# Interface mutations in a minibinder against Structural protein 2

Target, Structural protein 2: MKKEDFKFDFKALERMEDNGIYFGDLNERDYHSLALFFWACSPKYTLDEILGALIGGLLPVTVAELMEQLVDETKKAIALTAKK

Starting minibinder: SYKPTIEAYFLLMLVVPTKQLIKKHARQAENFVKKVIRQSKDPEEKRLLKQILKAIKKVLKKADESDDVDEIKEVVQEQFDKVKKILEKIN

Folding the sequences together gives this model.
């Protein structure tokens, strides 16, 4: 599993919400919800692969790092609209 | 850390095209901050987080009073500037 295969962009946000997952509601003790969150950010991997890596402590990224990616993505989108 | 999550909600409120989406993200931010307040063991952190909660409630109030997305976003930006300063005070 490679760190660069995980992206929290607007497509990931859509996948997450389509599956009933909201990044503000994540619970560390709910492995299924956490796996869906990371899976939404990783189109290369299956949910089973993500769940296995989560349980095994082998995920190359953290929730905080992915949240920083969404922050950066959203700042870029705002900058583009400000040129209007 | 919860700081990027709070920041993400405010940025999302600024990028979305409708007041319904602004209110959605504001309510999500409100619920998230309430959760962080409940989990905090530091009274100073709680005090600062309650100020952030108040900022979110001002956005929701403006969104209830106005149908003008740009007017609502002006309040979102004003409150976000205050929230960024508050977050700097939190360790």

All structures and mutation effects were inferred from computational predictions, and none was measured.

## E7->D, Y9->T and L14->V

If tested, this variant should come out far behind the starting design, which was the initial reference (the best design so far). In the reference's first helix, E7 formed a salt bridge with target K75, Y9 lay against target F23 and hydrogen-bonded to the G24 backbone, and L14 touched target I78. The variant could not be placed reliably. All three side chains became shorter and may have fallen out of reach of their partners.

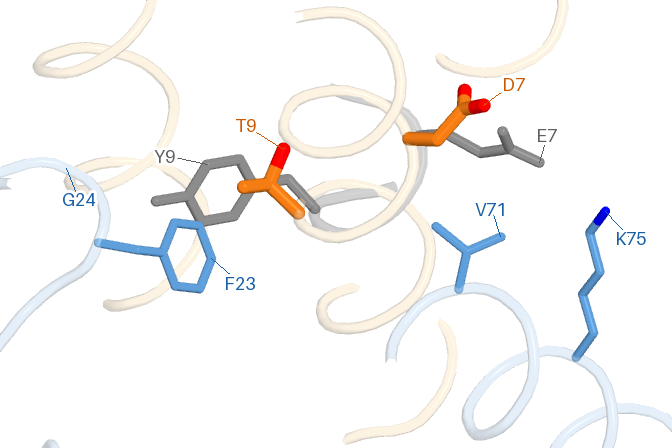
Binder Y9->T and E7->D near target F23, G24, V71 and K75, with old side chains gray, new ones orange and target residues blue. Only one of the repeated predictions is pictured each time, with dashes for its possible hydrogen bonds; the text goes by what most predictions agree on, which may be fewer bonds.

## P4->Y, Y9->R and L11->A

Given these mutations, the binder was predicted to bind much worse. Binder P4 had rested on target M67 and E68, and binder L11 on target V71, T74, K75 and I78. No dependable pose emerged. Alanine probably left that helical surface uncovered, although the bulk at position 4 or the charge at position 9 could also have contributed.

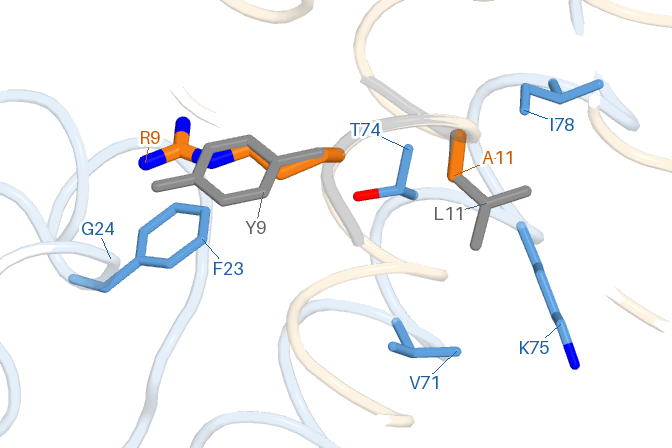
Binder L11->A and Y9->R overlaid on the reference pose, with target F23, G24, V71, T74, K75 and I78.

## E7->Y, L11->M and Q28->E

Against the reference, this combination likely lost on binding by a wide margin, and its placement was uncertain. Tyrosine removed the charge that paired with target K75, and methionine replaced a branched leucine with a more flexible chain. Binder Q28 had only grazed target E17 and Y22, but a glutamate there might have repelled E17. These effects could not be separated.

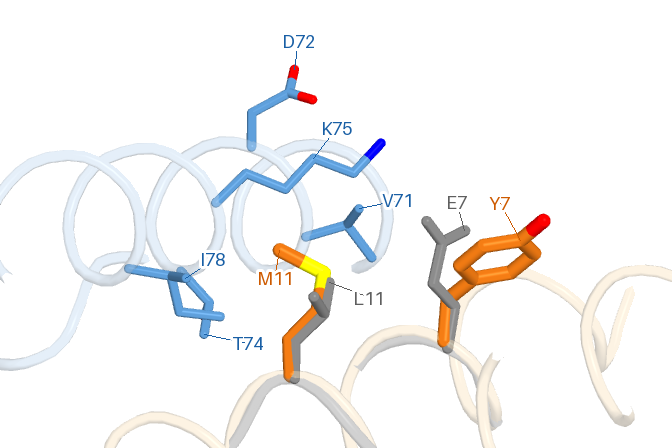
Binder L11->M and E7->Y overlaid on the reference pose, with target V71, D72, T74, K75 and I78.

## Y9->P

The Y9->P variant was expected to show weaker binding than the reference. Proline still touched target F23 but lost the packing and hydrogen bond at G24. Binder T5 and E7 also lost their contacts, including the salt bridge, while binder P4 gained target A64 and binder Q28 gained target Y22 and F23. Proline lacks the backbone NH needed within a helix, so it may have distorted the first helix and shifted the interface.

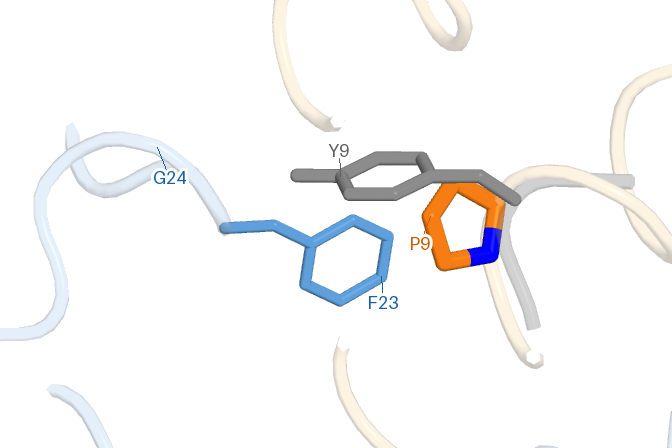
Binder Y9->P beside target F23 and G24.

## V15->Q and E30->F

Versus the reference, this variant was probably the weaker binder. Binder Q15 kept valine's contacts with target T74, A77 and I78 and also reached F10, whereas binder position 30 had no lasting contact in either form. A polar amide may have been costly to bury in this largely nonpolar patch, though an indirect effect of E30->F was not excluded.

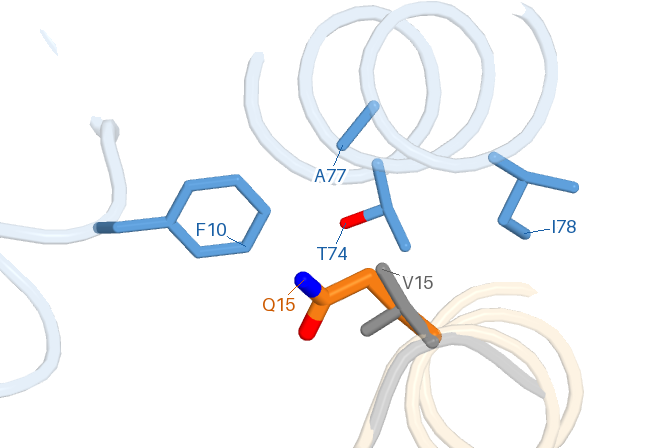
Binder V15->Q among target F10, T74, A77 and I78.

## A8->L

In a binding test, A8->L should fall behind the reference. Alanine had touched only target F23, and leucine additionally reached M67, L70 and V71. However, binder P4 came away from target M67 and E68, and binder E7 from target V71. The larger side chain apparently acted as a wedge, making its own contacts at its neighbours' expense.

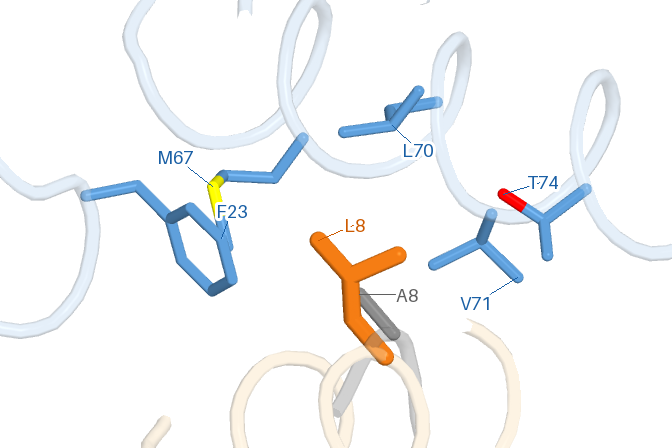
Binder A8->L with target F23, M67, L70, V71 and T74.

## T5->S, E7->A and V15->F

With these mutations, the binder was expected to bind far worse. No reliable complex was obtained, so any explanation remained tentative. Serine removed a methyl group from a residue that had touched target F23, alanine could not pair with target K75, and phenylalanine may have been too large for valine's place against target T74, A77 and I78.

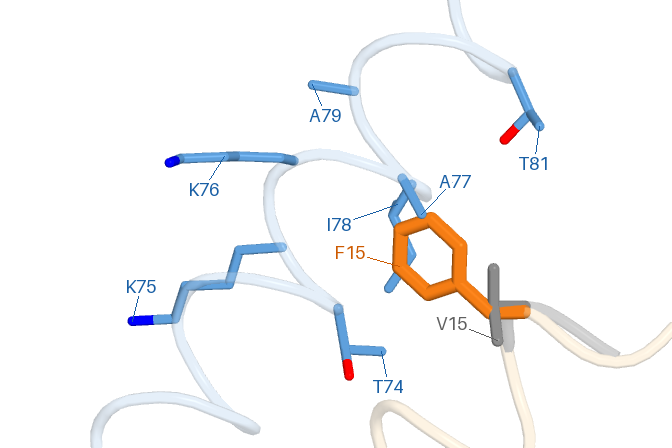
Binder V15->F overlaid on the reference pose, with target residues including T74, A77, I78 and T81.

## K35->R

Against the reference, K35->R likely tied on binding, and it was not carried forward. K35, in the binder's second helix, had hydrogen-bonded to the backbone of target G24 and L26. Arginine kept the G24 bond and exchanged the other for a salt bridge with target D25, plausibly a trade of similar value.

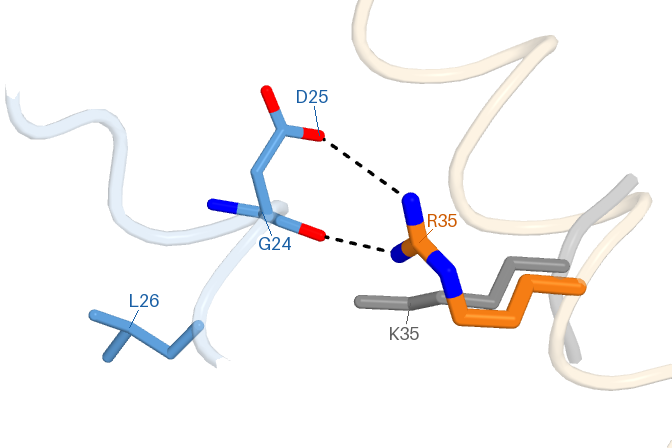
Binder K35->R next to target G24, D25 and L26.

## E7->L, L14->P and F32->Y

This variant was predicted to show much weaker binding than the reference, and its position on the target was unresolved. Leucine could not replace the salt bridge to target K75. Proline may have disrupted the first helix where binder L14 had met target I78, and tyrosine added a hydroxyl to a ring that had rested on target G24. No single mutation could be blamed.

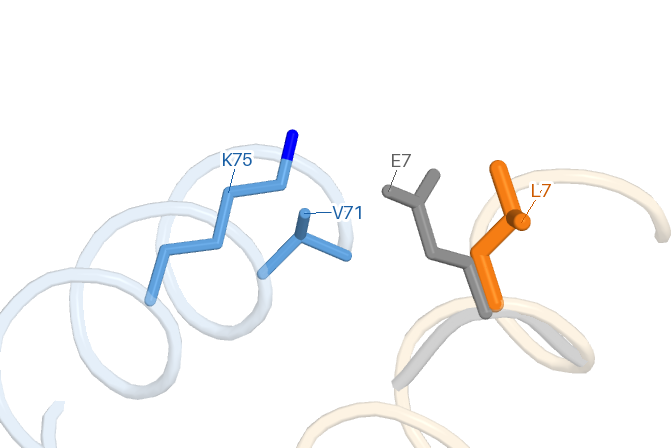
Binder E7->L overlaid on the reference pose, with target V71 and K75.

## H25->R and I90->L

Compared with the reference, this variant was probably the stronger binder, and it became the new reference. Binder H25 had made no consistent contact, whereas R25 formed a salt bridge with target E17, which also paired with binder K24. Binder position 90, in a loop, engaged the target neither before nor after. Arginine's length and positive charge offered the likelier explanation, but the mutations were not tried separately.

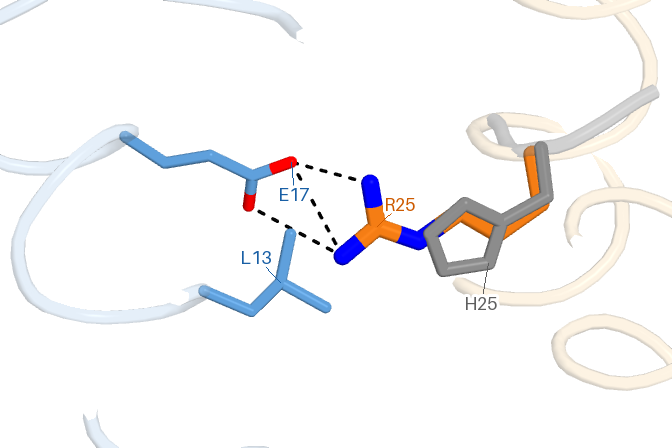
Binder H25->R near target L13 and E17.

## E7->D and R25->G

If tested, this pair should finish far behind the new reference. Both binder positions had formed salt bridges, E7 with target K75 and R25 with target E17, and the variant had no trustworthy pose. Aspartate kept the charge but may have been too short to reach K75 or cover target V71. Glycine eliminated the other bridge and may have loosened the second helix.

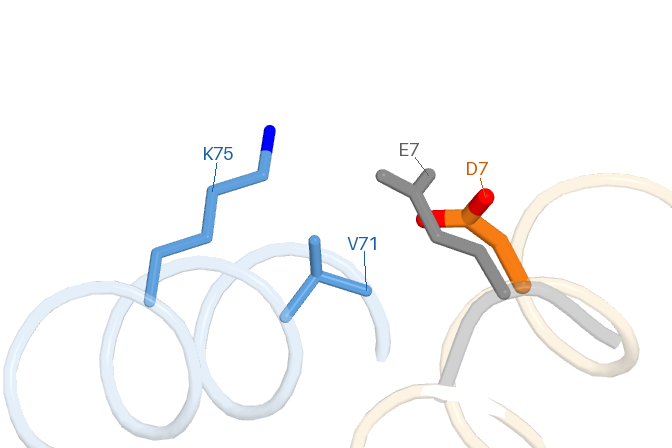
Binder E7->D beside target V71 and K75.

## T5->I and Y9->R

A binder carrying these mutations was predicted to bind much worse. Both original residues had leaned on target F23, and the variant could not be positioned with confidence. As in the earlier Y9->R variant, trading an aromatic ring for a flexible, charged chain may have spoiled that packing, but arginine was never examined alone.

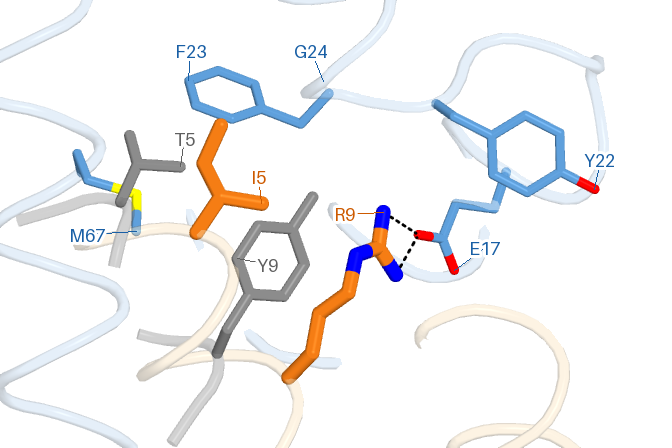
Binder Y9->R and T5->I with target E17, Y22, F23, G24 and M67.

## E7->K and Y9->F

Against the reference, this pair likely lost heavily on binding. Binder K7 only brushed target V71, and the salt bridge to target K75 disappeared. Binder F9 still lay against target F23 and G24 but lacked the hydroxyl for the backbone hydrogen bond. The loss of both polar links, perhaps with repulsion between the lysines, seemed to outweigh a contact gained between binder A8 and target F23.

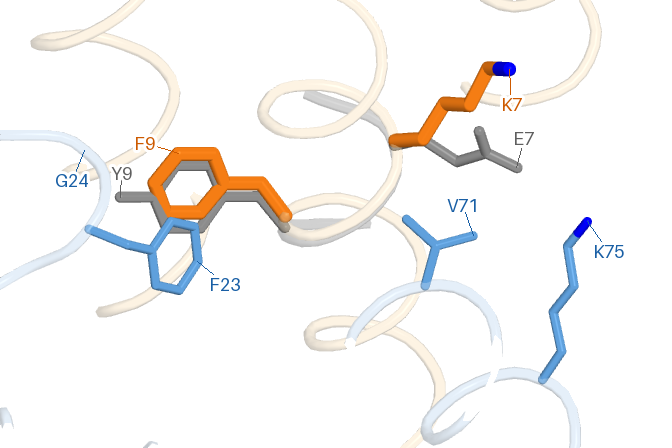
Binder Y9->F and E7->K near target F23, G24, V71 and K75.

## T5->H

The T5->H variant was expected to show stronger binding and replaced the reference. Threonine had touched only target F23, while histidine spanned F23 and M67. Binder A8 also gained contact with F23, and binder Y9 stopped packing against target G24 but kept its hydrogen bond. The flat ring presumably covered the nonpolar surface between F23 and M67 better than threonine had.

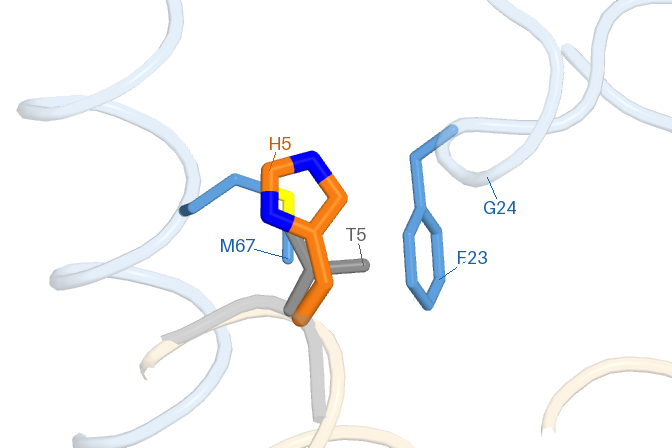
Binder T5->H with target F23, G24 and M67.

## P4->I, H5->Y and K23->L

Versus the reference, this variant was probably the stronger binder, and all three mutations were carried forward. Binder I4 retained target M67 and E68 and added V71, Y5 kept histidine's partners, and L23, like the lysine before it, had no stable contact. Binder V15 also gained contacts with target F10 and A77. Broader hydrophobic packing along the first helix was a plausible cause, although no mutation was isolated.

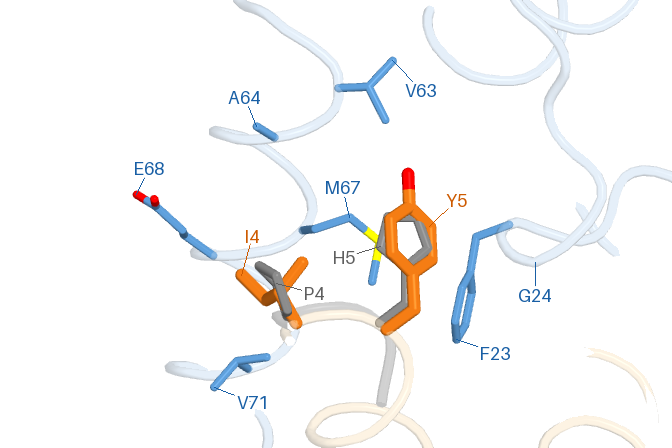
Binder H5->Y and P4->I with target residues including F23, M67, E68 and V71.

## L14->I and R25->Y

If tested, this variant should come out level with the reference, which was kept. Binder I14 touched target I78 as leucine had, and binder Y25 replaced the salt bridge to target E17 with a hydrogen bond. Both partners stayed engaged, suggesting that a long, neutral donor could stand in for arginine.

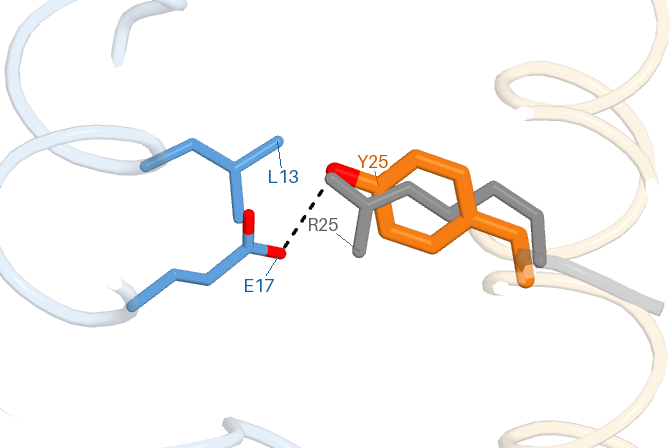
Binder R25->Y near target L13 and E17.

## Y9->F and L11->W

Given this pair, the binder was predicted to bind worse. Binder F9 kept target F23 but lost the hydrogen bond to G24. Binder W11 retained target T74, K75 and I78 but lost V71, and T74 gained contact with binder L12 while losing binder V15. The missing hydroxyl, an awkward fit of the bulky indole, or both could have been responsible.

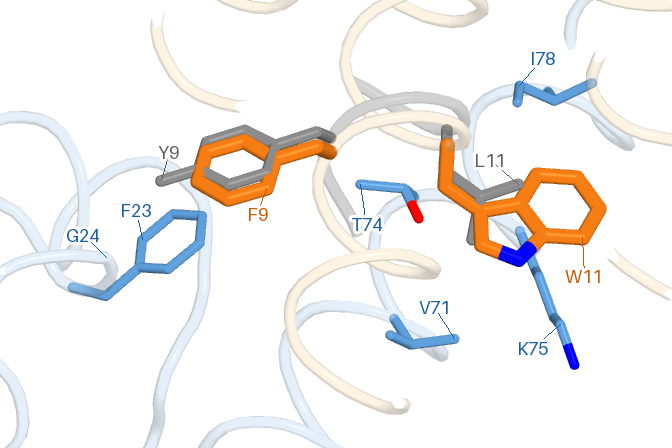
Binder L11->W and Y9->F with target F23, G24, V71, T74, K75 and I78.

## A8->F

Against the reference, A8->F likely lost on binding by a large margin. Alanine had sat against target F23, and phenylalanine gave no well-defined complex. Together with the milder setback for leucine in the starting design, this suggested that position 8 lay too close to the target to accommodate a large side chain.

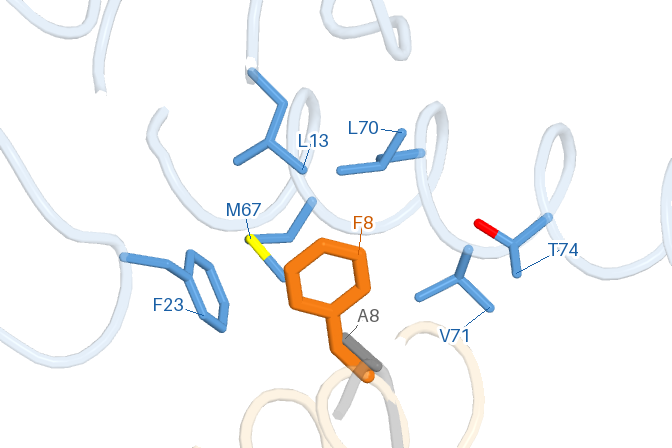
Binder A8->F among target L13, F23, M67, L70, V71 and T74.

## F32->W

The F32->W variant was expected to show weaker binding than the reference. Tryptophan still rested on target G24 and added a hydrogen bond to its backbone, but binder Y9 lost its own bond to that residue. New contacts from binder Y5 to target G24 and from binder K35 to target D25 apparently did not compensate. The indole may have displaced tyrosine from a more favorable interaction.

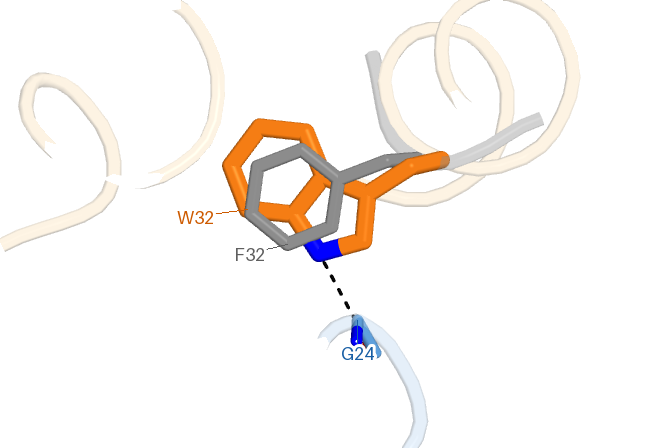
Binder F32->W beside target G24.

## P4->I, T5->Y, K23->L, H25->R and I90->L combined

The best design overall carried these five mutations: SYKIYIEAYFLLMLVVPTKQLILKRARQAENFVKKVIRQSKDPEEKRLLKQILKAIKKVLKKADESDDVDEIKEVVQEQFDKVKKILEKLN

It was predicted to bind far better than the starting design, and its interface was modelled with confidence.

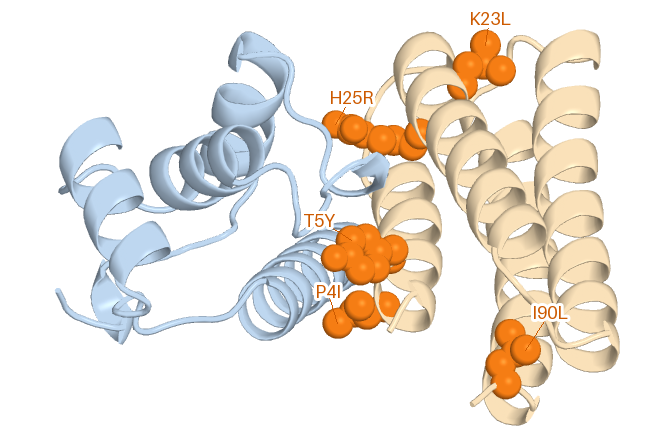
The whole final complex, with the target pale blue, the binder pale orange and side chains that differ from the start as orange spheres.

The predictions favored a largely hydrophobic first helix laid across target F23 and the helical face from M67 to I78. The preferred combination had isoleucine at binder position 4, a ring at 5 spanning target F23 and M67, a small alanine at 8, and medium aliphatic residues at 11, 12, 14 and 15.

They also favored polar links around this core: binder E7 to target K75, binder Y9 and K35 to the target G24 backbone with binder F32 packed alongside, and binder K24 and R25 to target E17. Arginine at 35 and tyrosine at 25 appeared to be tolerated. Support for binder positions 4, 7, 11, 14, 15 and 25 came only from combined mutations, and L12 and K24 were never varied.

The predictions disfavored bulk at binder position 8, proline within the body of the first helix, tryptophan at 32, and every variant that replaced E7, Y9, L11 or V15. Added contacts did not help when they came at the expense of those made by binder E7 or Y9.